Tuning a minibinder against a SPASM domain protein

The target, a SPASM domain-containing protein from Pseudomonadota: MYRFLRNEINSTYIQFIPCVEPKNFHTVAPQHWQIDSMPMLGSTAAKPGHADSVVTDWSVDPDDWGYFLSRTFDEWYRKDVGRVLVNLFETAVVQTMGRPAQTCVTAEFCGKALAIEHDGEVYSCDHYVYPSYSLGNIHKTHLGEMAFSARQQSFGYAKRDSLPAYCAQCKHLKLCWGECPKNRFVRSPAGEPGLNYLCSGIRRFYDHAGPAIRQLAKQSAA

The starting binder, 63 residues long: MHRFIIVDVTTRDGDVLEFFIDMLPDADDDDRAAAAALIARHFGVPVRARYRVDGQLRVRTHR

A model of the two together, with the target as the first chain:
Amino acid sequence: MYRFLRNEINSTYIQFIPCVEPKNFHTVAPQHWQIDSMPMLGSTAAKPGHADSVVTDWSVDPDDWGYFLSRTFDEWYRKDVGRVLVNLFETAVVQTMGRPAQTCVTAEFCGKALAIEHDGEVYSCDHYVYPSYSLGNIHKTHLGEMAFSARQQSFGYAKRDSLPAYCAQCKHLKLCWGECPKNRFVRSPAGEPGLNYLCSGIRRFYDHAGPAIRQLAKQSAA
Amino acid sequence: MHRFIIVDVTTRDGDVLEFFIDMLPDADDDDRAAAAALIARHFGVPVRARYRVDGQLRVRTHR
């Protein structure tokens, strides 16, 4: 995949977005799921292709995601640093340098990138187009009032403030921040709700790439 | 096929916002300019609008 994008498409900026699709709760954000609907990390219910799975069969397996990112990182690190921008790898280096994340996904807070639907309805972000996350309509309410509302500020702060203790104790916290809340529908090993479905893969990736990311950050800080 | 219009705003107070606008499939440069103008009127500052049609690629991985 990565080599095809580089060689045949000639892309110099690449963002990989995993397919994660819950089977149910299409009108309910993960934050509002019943806790007993959230599977334990590593269970068959937290993986695709099982009868009890909470995700579709075509959703990415968390461990396969980690493997894919690690293999892609190795190819990028060997040949393409400074030539190809891979969003996740660039932001990881920048965040290791102590600078702000370059994407809301790995940032400490979100809520600064809102969505406007074609009917003028404004939502907390493009992954949160749910009735309970409507802030109002652009034809009736000033955008600044919506974007700086207490509701929108609470949405953004909740990204960090709702993290389970499992994330607070993770050595990769400052690079991950639990990623997008839209995927936070599994339980931690201690049974805490709100863990990222992809957590095992993301942890595998940062464990693998960590030394190289730190080396790149040190070189860039000079 | 839907295209996003992204409007970047730096408010007078220095806050940075983005607005992802779900455009109809036939959106053009006039539609982009109109979206930018609408956002600019709300904040009273110039804004930058762009299409999301760059080299970003979505990857679905499943085994």

The site centered on a target strand, A113 to E117, which paired backbone to backbone with the binder's second strand. Beside it lay a largely hydrophobic patch including target I138, L143, A147 and F148, covered by that binder strand and the binder's helix. The binder's fourth strand also reached toward the target's N-terminal region. Below, residues numbered above 100 are always the target's, and its lower-numbered ones are labeled as such.

Every structure and binding outcome here was computed, and none was measured. Each round was built on and compared with the baseline, the best design up to that point.

Round 1. The substitutions were I21M and I39K. Binder I21, on the second strand, had packed against I116, and I39, on the helix, against L143. My read on the prediction was a large loss in affinity. The model found no reliable way to place the variant. A charged lysine beside a hydrophobic leucine was a plausible cause, though the longer methionine could also have contributed.

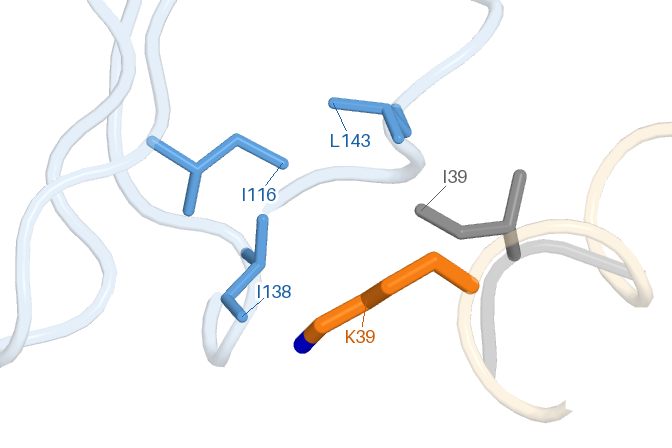
I39K near target I116, I138 and L143, with the old side chain in gray, the new one in orange and target residues in blue. Only one of the repeated predictions is pictured each time, with dashes for its possible hydrogen bonds; a bond that most other predictions lack is treated as absent in the text.

Round 2. F43S and T61I changed a helix residue that had covered L143 and G144, and a fourth-strand residue that had rested on target F68. With this pair, the modeled complex seemed much more loosely bound. Its arrangement was too uncertain to read contacts from. Swapping an aromatic ring for a small hydroxyl probably left part of the patch bare, but T61I could have shared the blame.

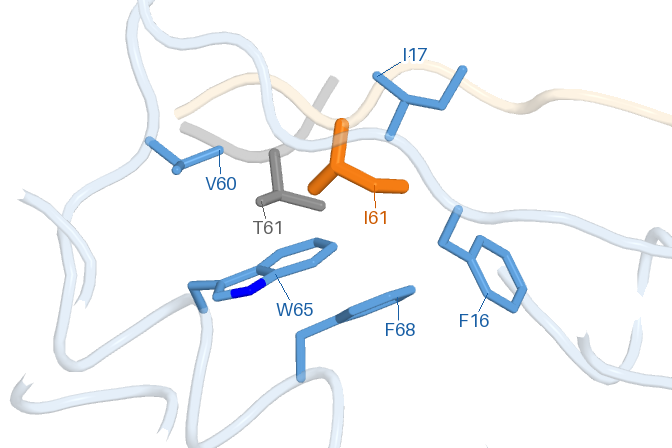
T61I with target F16, I17, V60, W65 and F68.

Round 3. V59F and H62R both fell on the fourth strand, where V59 had packed on target F16 and H62 had only grazed target W58 and V60. Predicted affinity was about unchanged, and the baseline stayed. F59 packed on target M1, W65 and F68 and made backbone hydrogen bonds with target I17 and C19, while R62 found no lasting partner. New contacts without a gain hinted that this region contributed little.

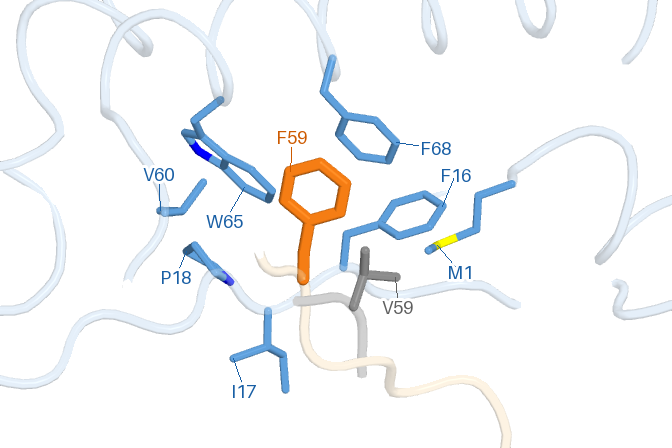
V59F among target M1, F16, I17, W65 and F68.

Round 4. F20M was paired with F43S. F20 had packed on A113 and bonded through its backbone to L114 and I116, while F43 had covered L143 and G144. Introducing the two lowered predicted affinity. The binder shifted, and M20 kept the backbone bonds but leaned on D126 instead of A113. S43 made no stable contact, which supported the idea that this position needed bulk, although both rings had been removed at once.

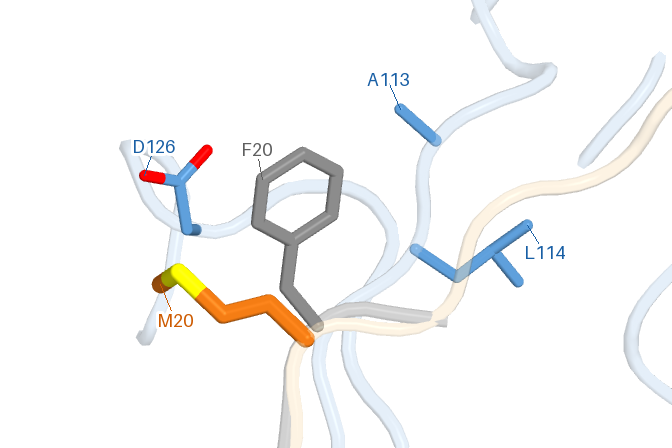
F20M beside target A113, L114 and D126.

Round 5. D15H and L17N altered the start of the second strand. D15 had touched F148, and L17 had packed on K112, A147 and F148. Under these substitutions, computed affinity hardly moved, so neither was kept. Both new residues touched F148, and N17 hydrogen-bonded to the K112 backbone. The binder shifted, bringing F19 onto A147 and F43 onto F148 while giving up some fourth-strand contacts. Those gains may have offset the missing leucine.

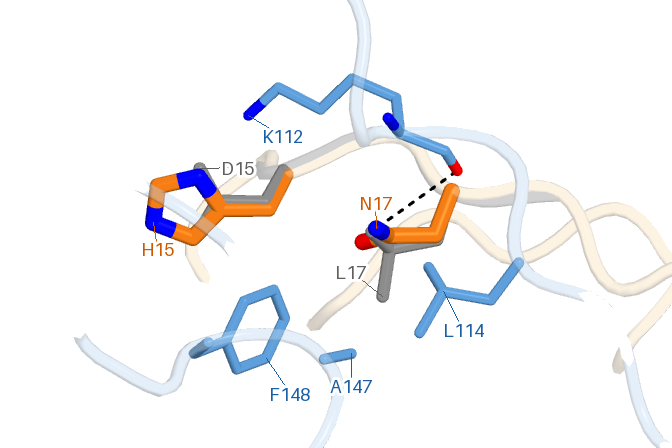
L17N and D15H near target K112, L114, A147 and F148.

Round 6. Next came F19Y and H42L. F19 had sat against L114, I116 and L143. H42, on the helix, had packed on I138, H142 and L143 and hydrogen-bonded with the last two. I read the prediction as a steep drop in affinity. No trustworthy complex emerged. Tyrosine may have pushed a hydroxyl into a greasy pocket, and leucine could not make histidine's side-chain hydrogen bonds, so either might have been responsible.

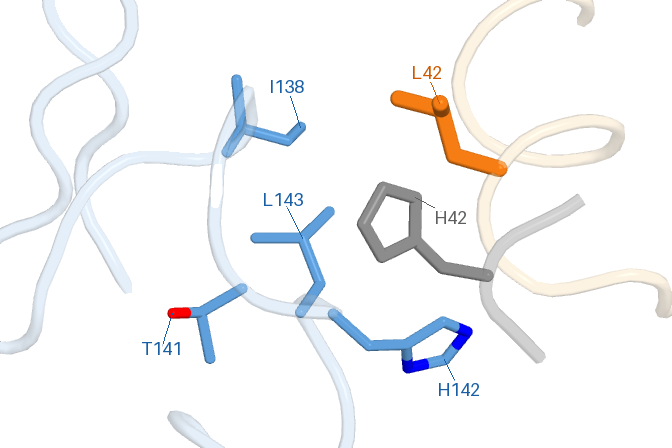
H42L with target I138, T141, H142 and L143.

Round 7. D15F and G55A replaced the aspartate touching F148 and a loop glycine that had brushed target Y13. With them, the predicted complex seemed more loosely bound. F15 still packed on F148, A55 made a backbone hydrogen bond with target Q15, and the backbone of binder D22 bonded to H118. These contacts did not explain the loss.

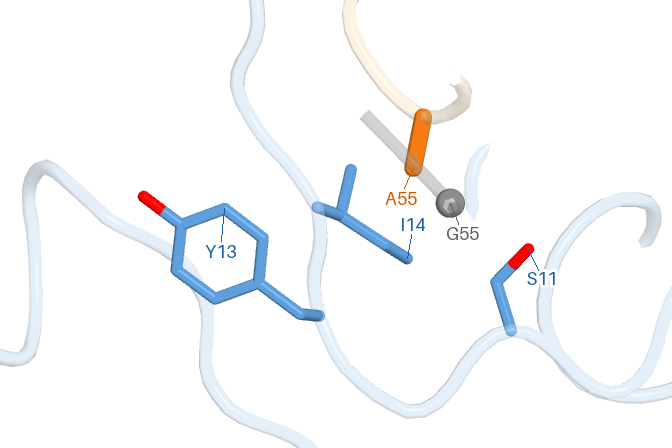
G55A near target S11, Y13 and I14.

Round 8. L17S and F43G shrank two hydrophobic side chains, the first of which had lain on K112, A147 and F148 and the second on L143 and G144. Predicted affinity afterward was sharply reduced. The model could not settle on a binding position. The pair probably uncovered too much of the patch, and glycine may also have weakened the binder's helix.

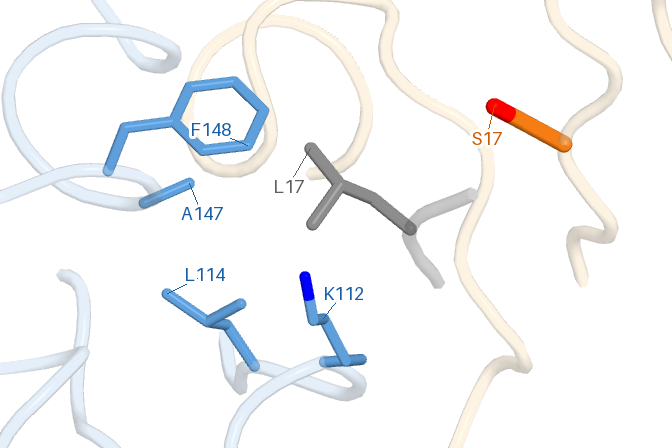
L17S, with the variant laid onto the earlier design's pose, beside target K112, L114, A147 and F148.

Round 9. The substitutions were E18Q and A36L. E18 had packed on A113 and made backbone hydrogen bonds with K112 and L114, whereas A36, on the helix, had no regular contact with the target. Introducing them raised predicted affinity greatly, and this variant became the baseline. Q18 kept the same contacts, and L36 remained off the interface. The binder shifted, adding a backbone bond from D22 to H118 and losing the fourth-strand contacts of Q56 and L57. That bond had also appeared in rounds 4, 5 and 7, so it was unlikely to explain the gain. Removing a charge from the paired strand may have made it easier to bury, or L36 may have steadied the binder's fold.

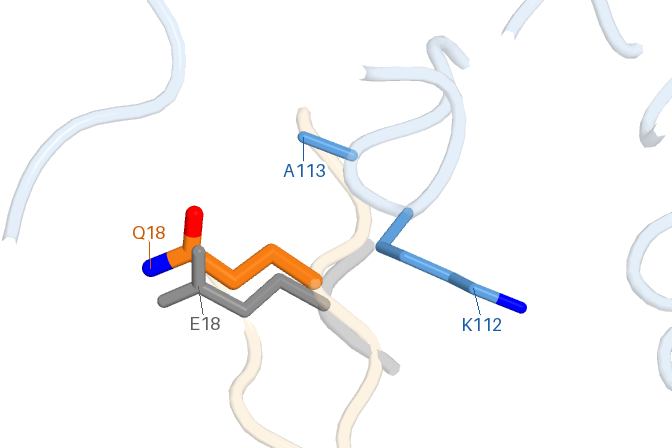
E18Q beside target K112 and A113.

Round 10. F19T and D22L both lay on the second strand. F19 had packed on L114, I116 and L143, and D22 had bonded through its backbone to I116 and H118 while sitting near the like-charged E117. Under this pair, modeled affinity moved far downward. T19 took up the backbone bonds to K112 and L114 that had belonged to Q18, L22 merely packed on I116, and binder T11 and D15 left F148. The strand appeared to have slipped out of register, perhaps because the F19 ring no longer anchored it.

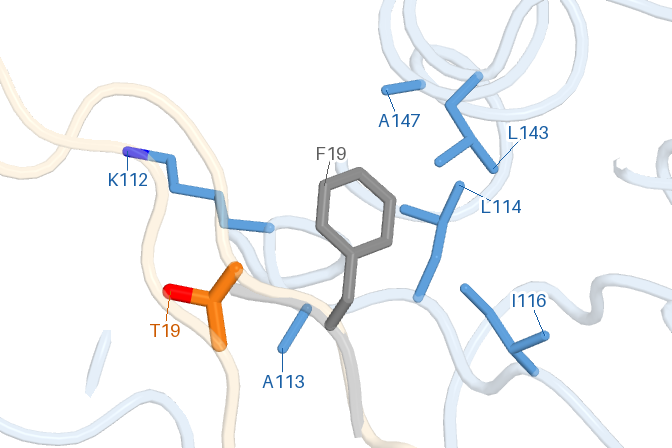
F19T with target K112, A113, L114, I116, L143 and A147.

Round 11. I21V shortened the side chain resting on I116, and R58I replaced a fourth-strand arginine that by now had no consistent target contact. My read on the prediction was a gain in affinity, and both substitutions joined the baseline. V21 still packed on I116, and I58 stayed clear of the target. Valine and isoleucine both suit strands, so a snugger fit or a steadier binder sheet was possible, but the contacts gave no clear reason.

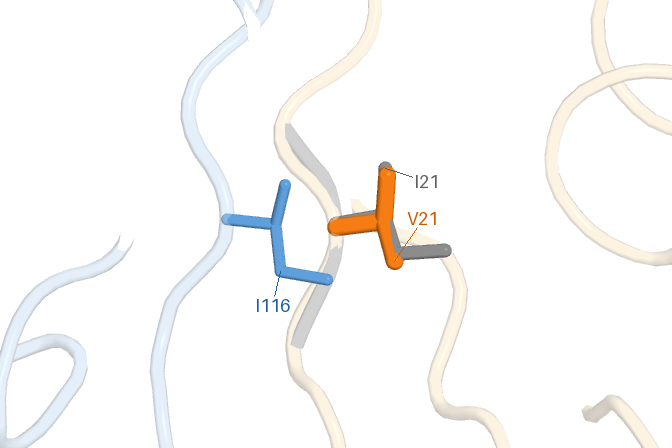
I21V against target I116.

Round 12. L17Q came with F20M. L17 had packed on K112, A147 and F148, and F20 on A113 and D126 alongside its backbone bonds. With these two, the computed complex seemed more loosely bound. Q17 hydrogen-bonded to the K112 backbone and kept K112 and A147, but lost F148. M20 held the backbone bonds and D126, but lacked A113, as in round 4. Thinner hydrophobic packing at either position was a likely cause.

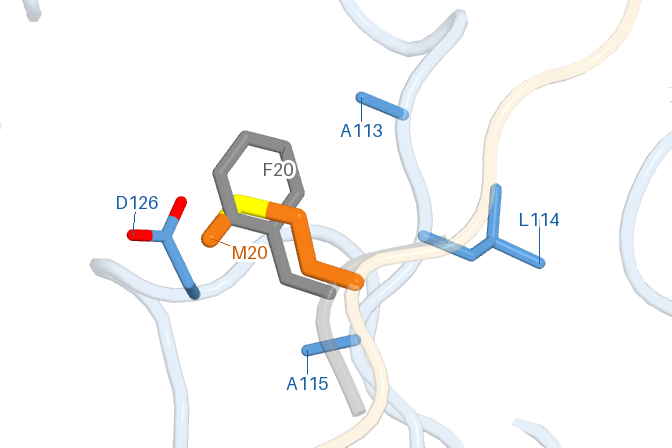
F20M near target A113, L114, A115 and D126.

Round 13. L17P and D22P sat toward opposite ends of the second strand, where L17 had covered K112, A147 and F148, and D22 had paired with I116 and H118. Predicted affinity was heavily reduced. No dependable pose remained. Proline lacks a backbone NH and bends strands, so two of them probably disrupted the pairing with the target.

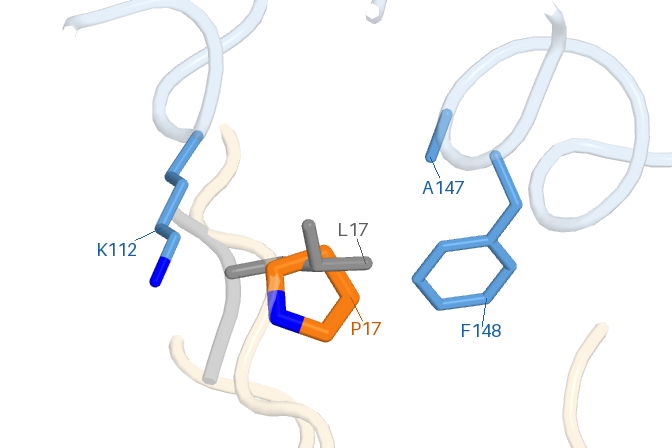
L17P with target K112, A147 and F148.

Round 14. L17N again replaced the leucine on K112, A147 and F148, while Q18E restored the original glutamate where Q18 had touched A113 and paired with K112 and L114. Introducing both lowered predicted affinity substantially. E18 kept those contacts, N17 bonded to the K112 backbone and packed on F148, and F19 reached A147. Since L17N had been tolerated in round 5, suspicion fell on the returning charge. That agreed with round 9, though neither round changed position 18 alone.

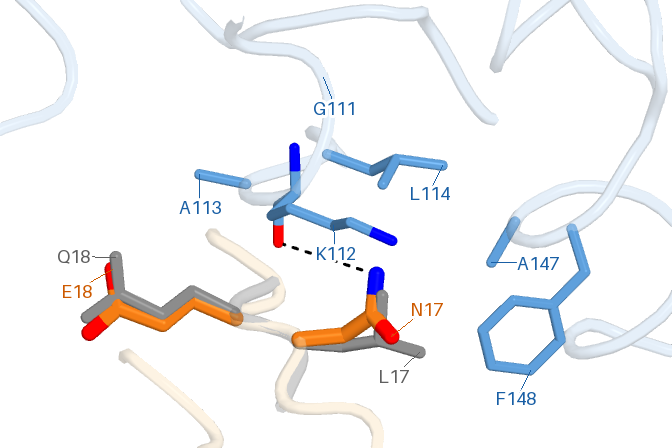
L17N and Q18E near target K112, A113, L114, A147 and F148.

Round 15. H42V and F43N changed neighbors on the helix. H42 had packed on and hydrogen-bonded with I138, H142 and L143, and F43 had covered H142, L143 and G144. Under these substitutions, expected affinity moved steeply downward. The model gave no credible placement. Losing both histidine's hydrogen bonds and phenylalanine's broad surface probably cost the helix its hold.

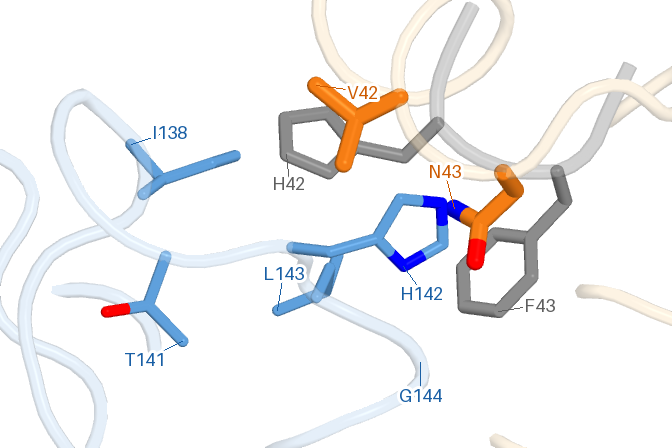
H42V and F43N with target I138, T141, H142, L143 and G144.

Round 16. F20Y added a hydroxyl to the ring on A113 and D126, and I39L rearranged the side chain on I116 and L143. I read the prediction as a loss in affinity. Both new residues kept their predecessors' contacts, including the backbone bonds at position 20, so the cause was unclear. A small mismatch in shape was one possibility.

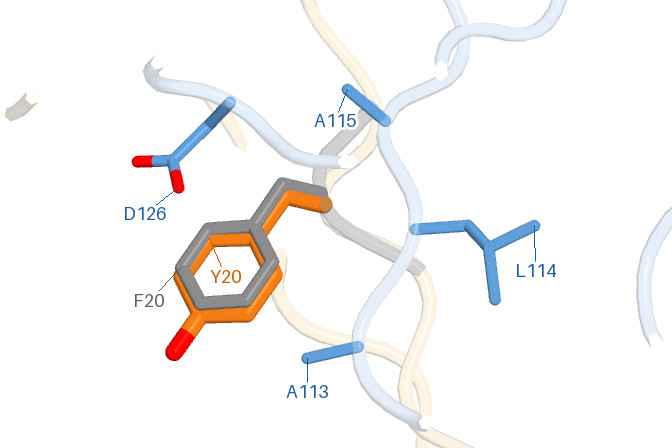
F20Y beside target A113, L114, A115 and D126.

The best design came from round 11 and carried E18Q, I21V, A36L and R58I. It was predicted to bind far better than the start, with a confidently modeled interface that no longer involved the fourth strand.

The final sequence: MHRFIIVDVTTRDGDVLQFFVDMLPDADDDDRAAALALIARHFGVPVRARYRVDGQLIVRTHR

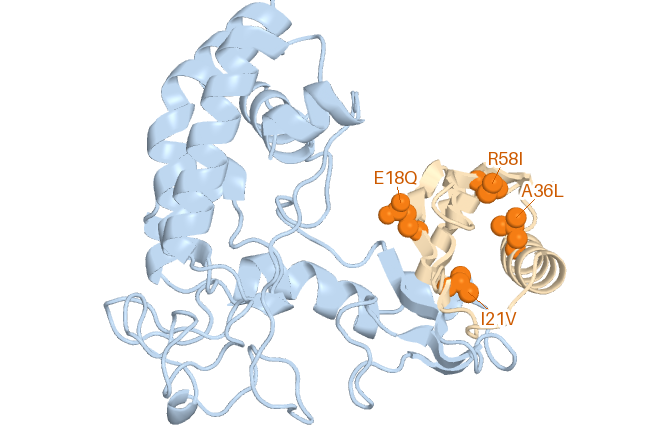
The whole final complex, with the target in pale blue, the binder in pale orange and side chains that differ from the start as orange spheres.

For this target, the predictions favored an unbroken binder strand whose positions 18, 20 and 22 paired with the backbone at K112, L114, I116 and H118. Along it, they favored leucine at 17 over A147 and F148, neutral glutamine at 18, phenylalanine at 19 and 20, and a compact, branched valine at 21 against I116. On the helix, they favored isoleucine at 39, a hydrogen-bonding histidine at 42 and a large aromatic ring at 43, all gathered around L143. L36 and I58 came along with the gains without steadily touching the target.

Because substitutions always came in pairs, each preference remained an inference. The predictions argued against prolines in the pairing strand, charge at 18 or 39, small or polar replacements at 19 and 43, and losing the histidine at 42. Extra contacts around the fourth strand brought no predicted benefit.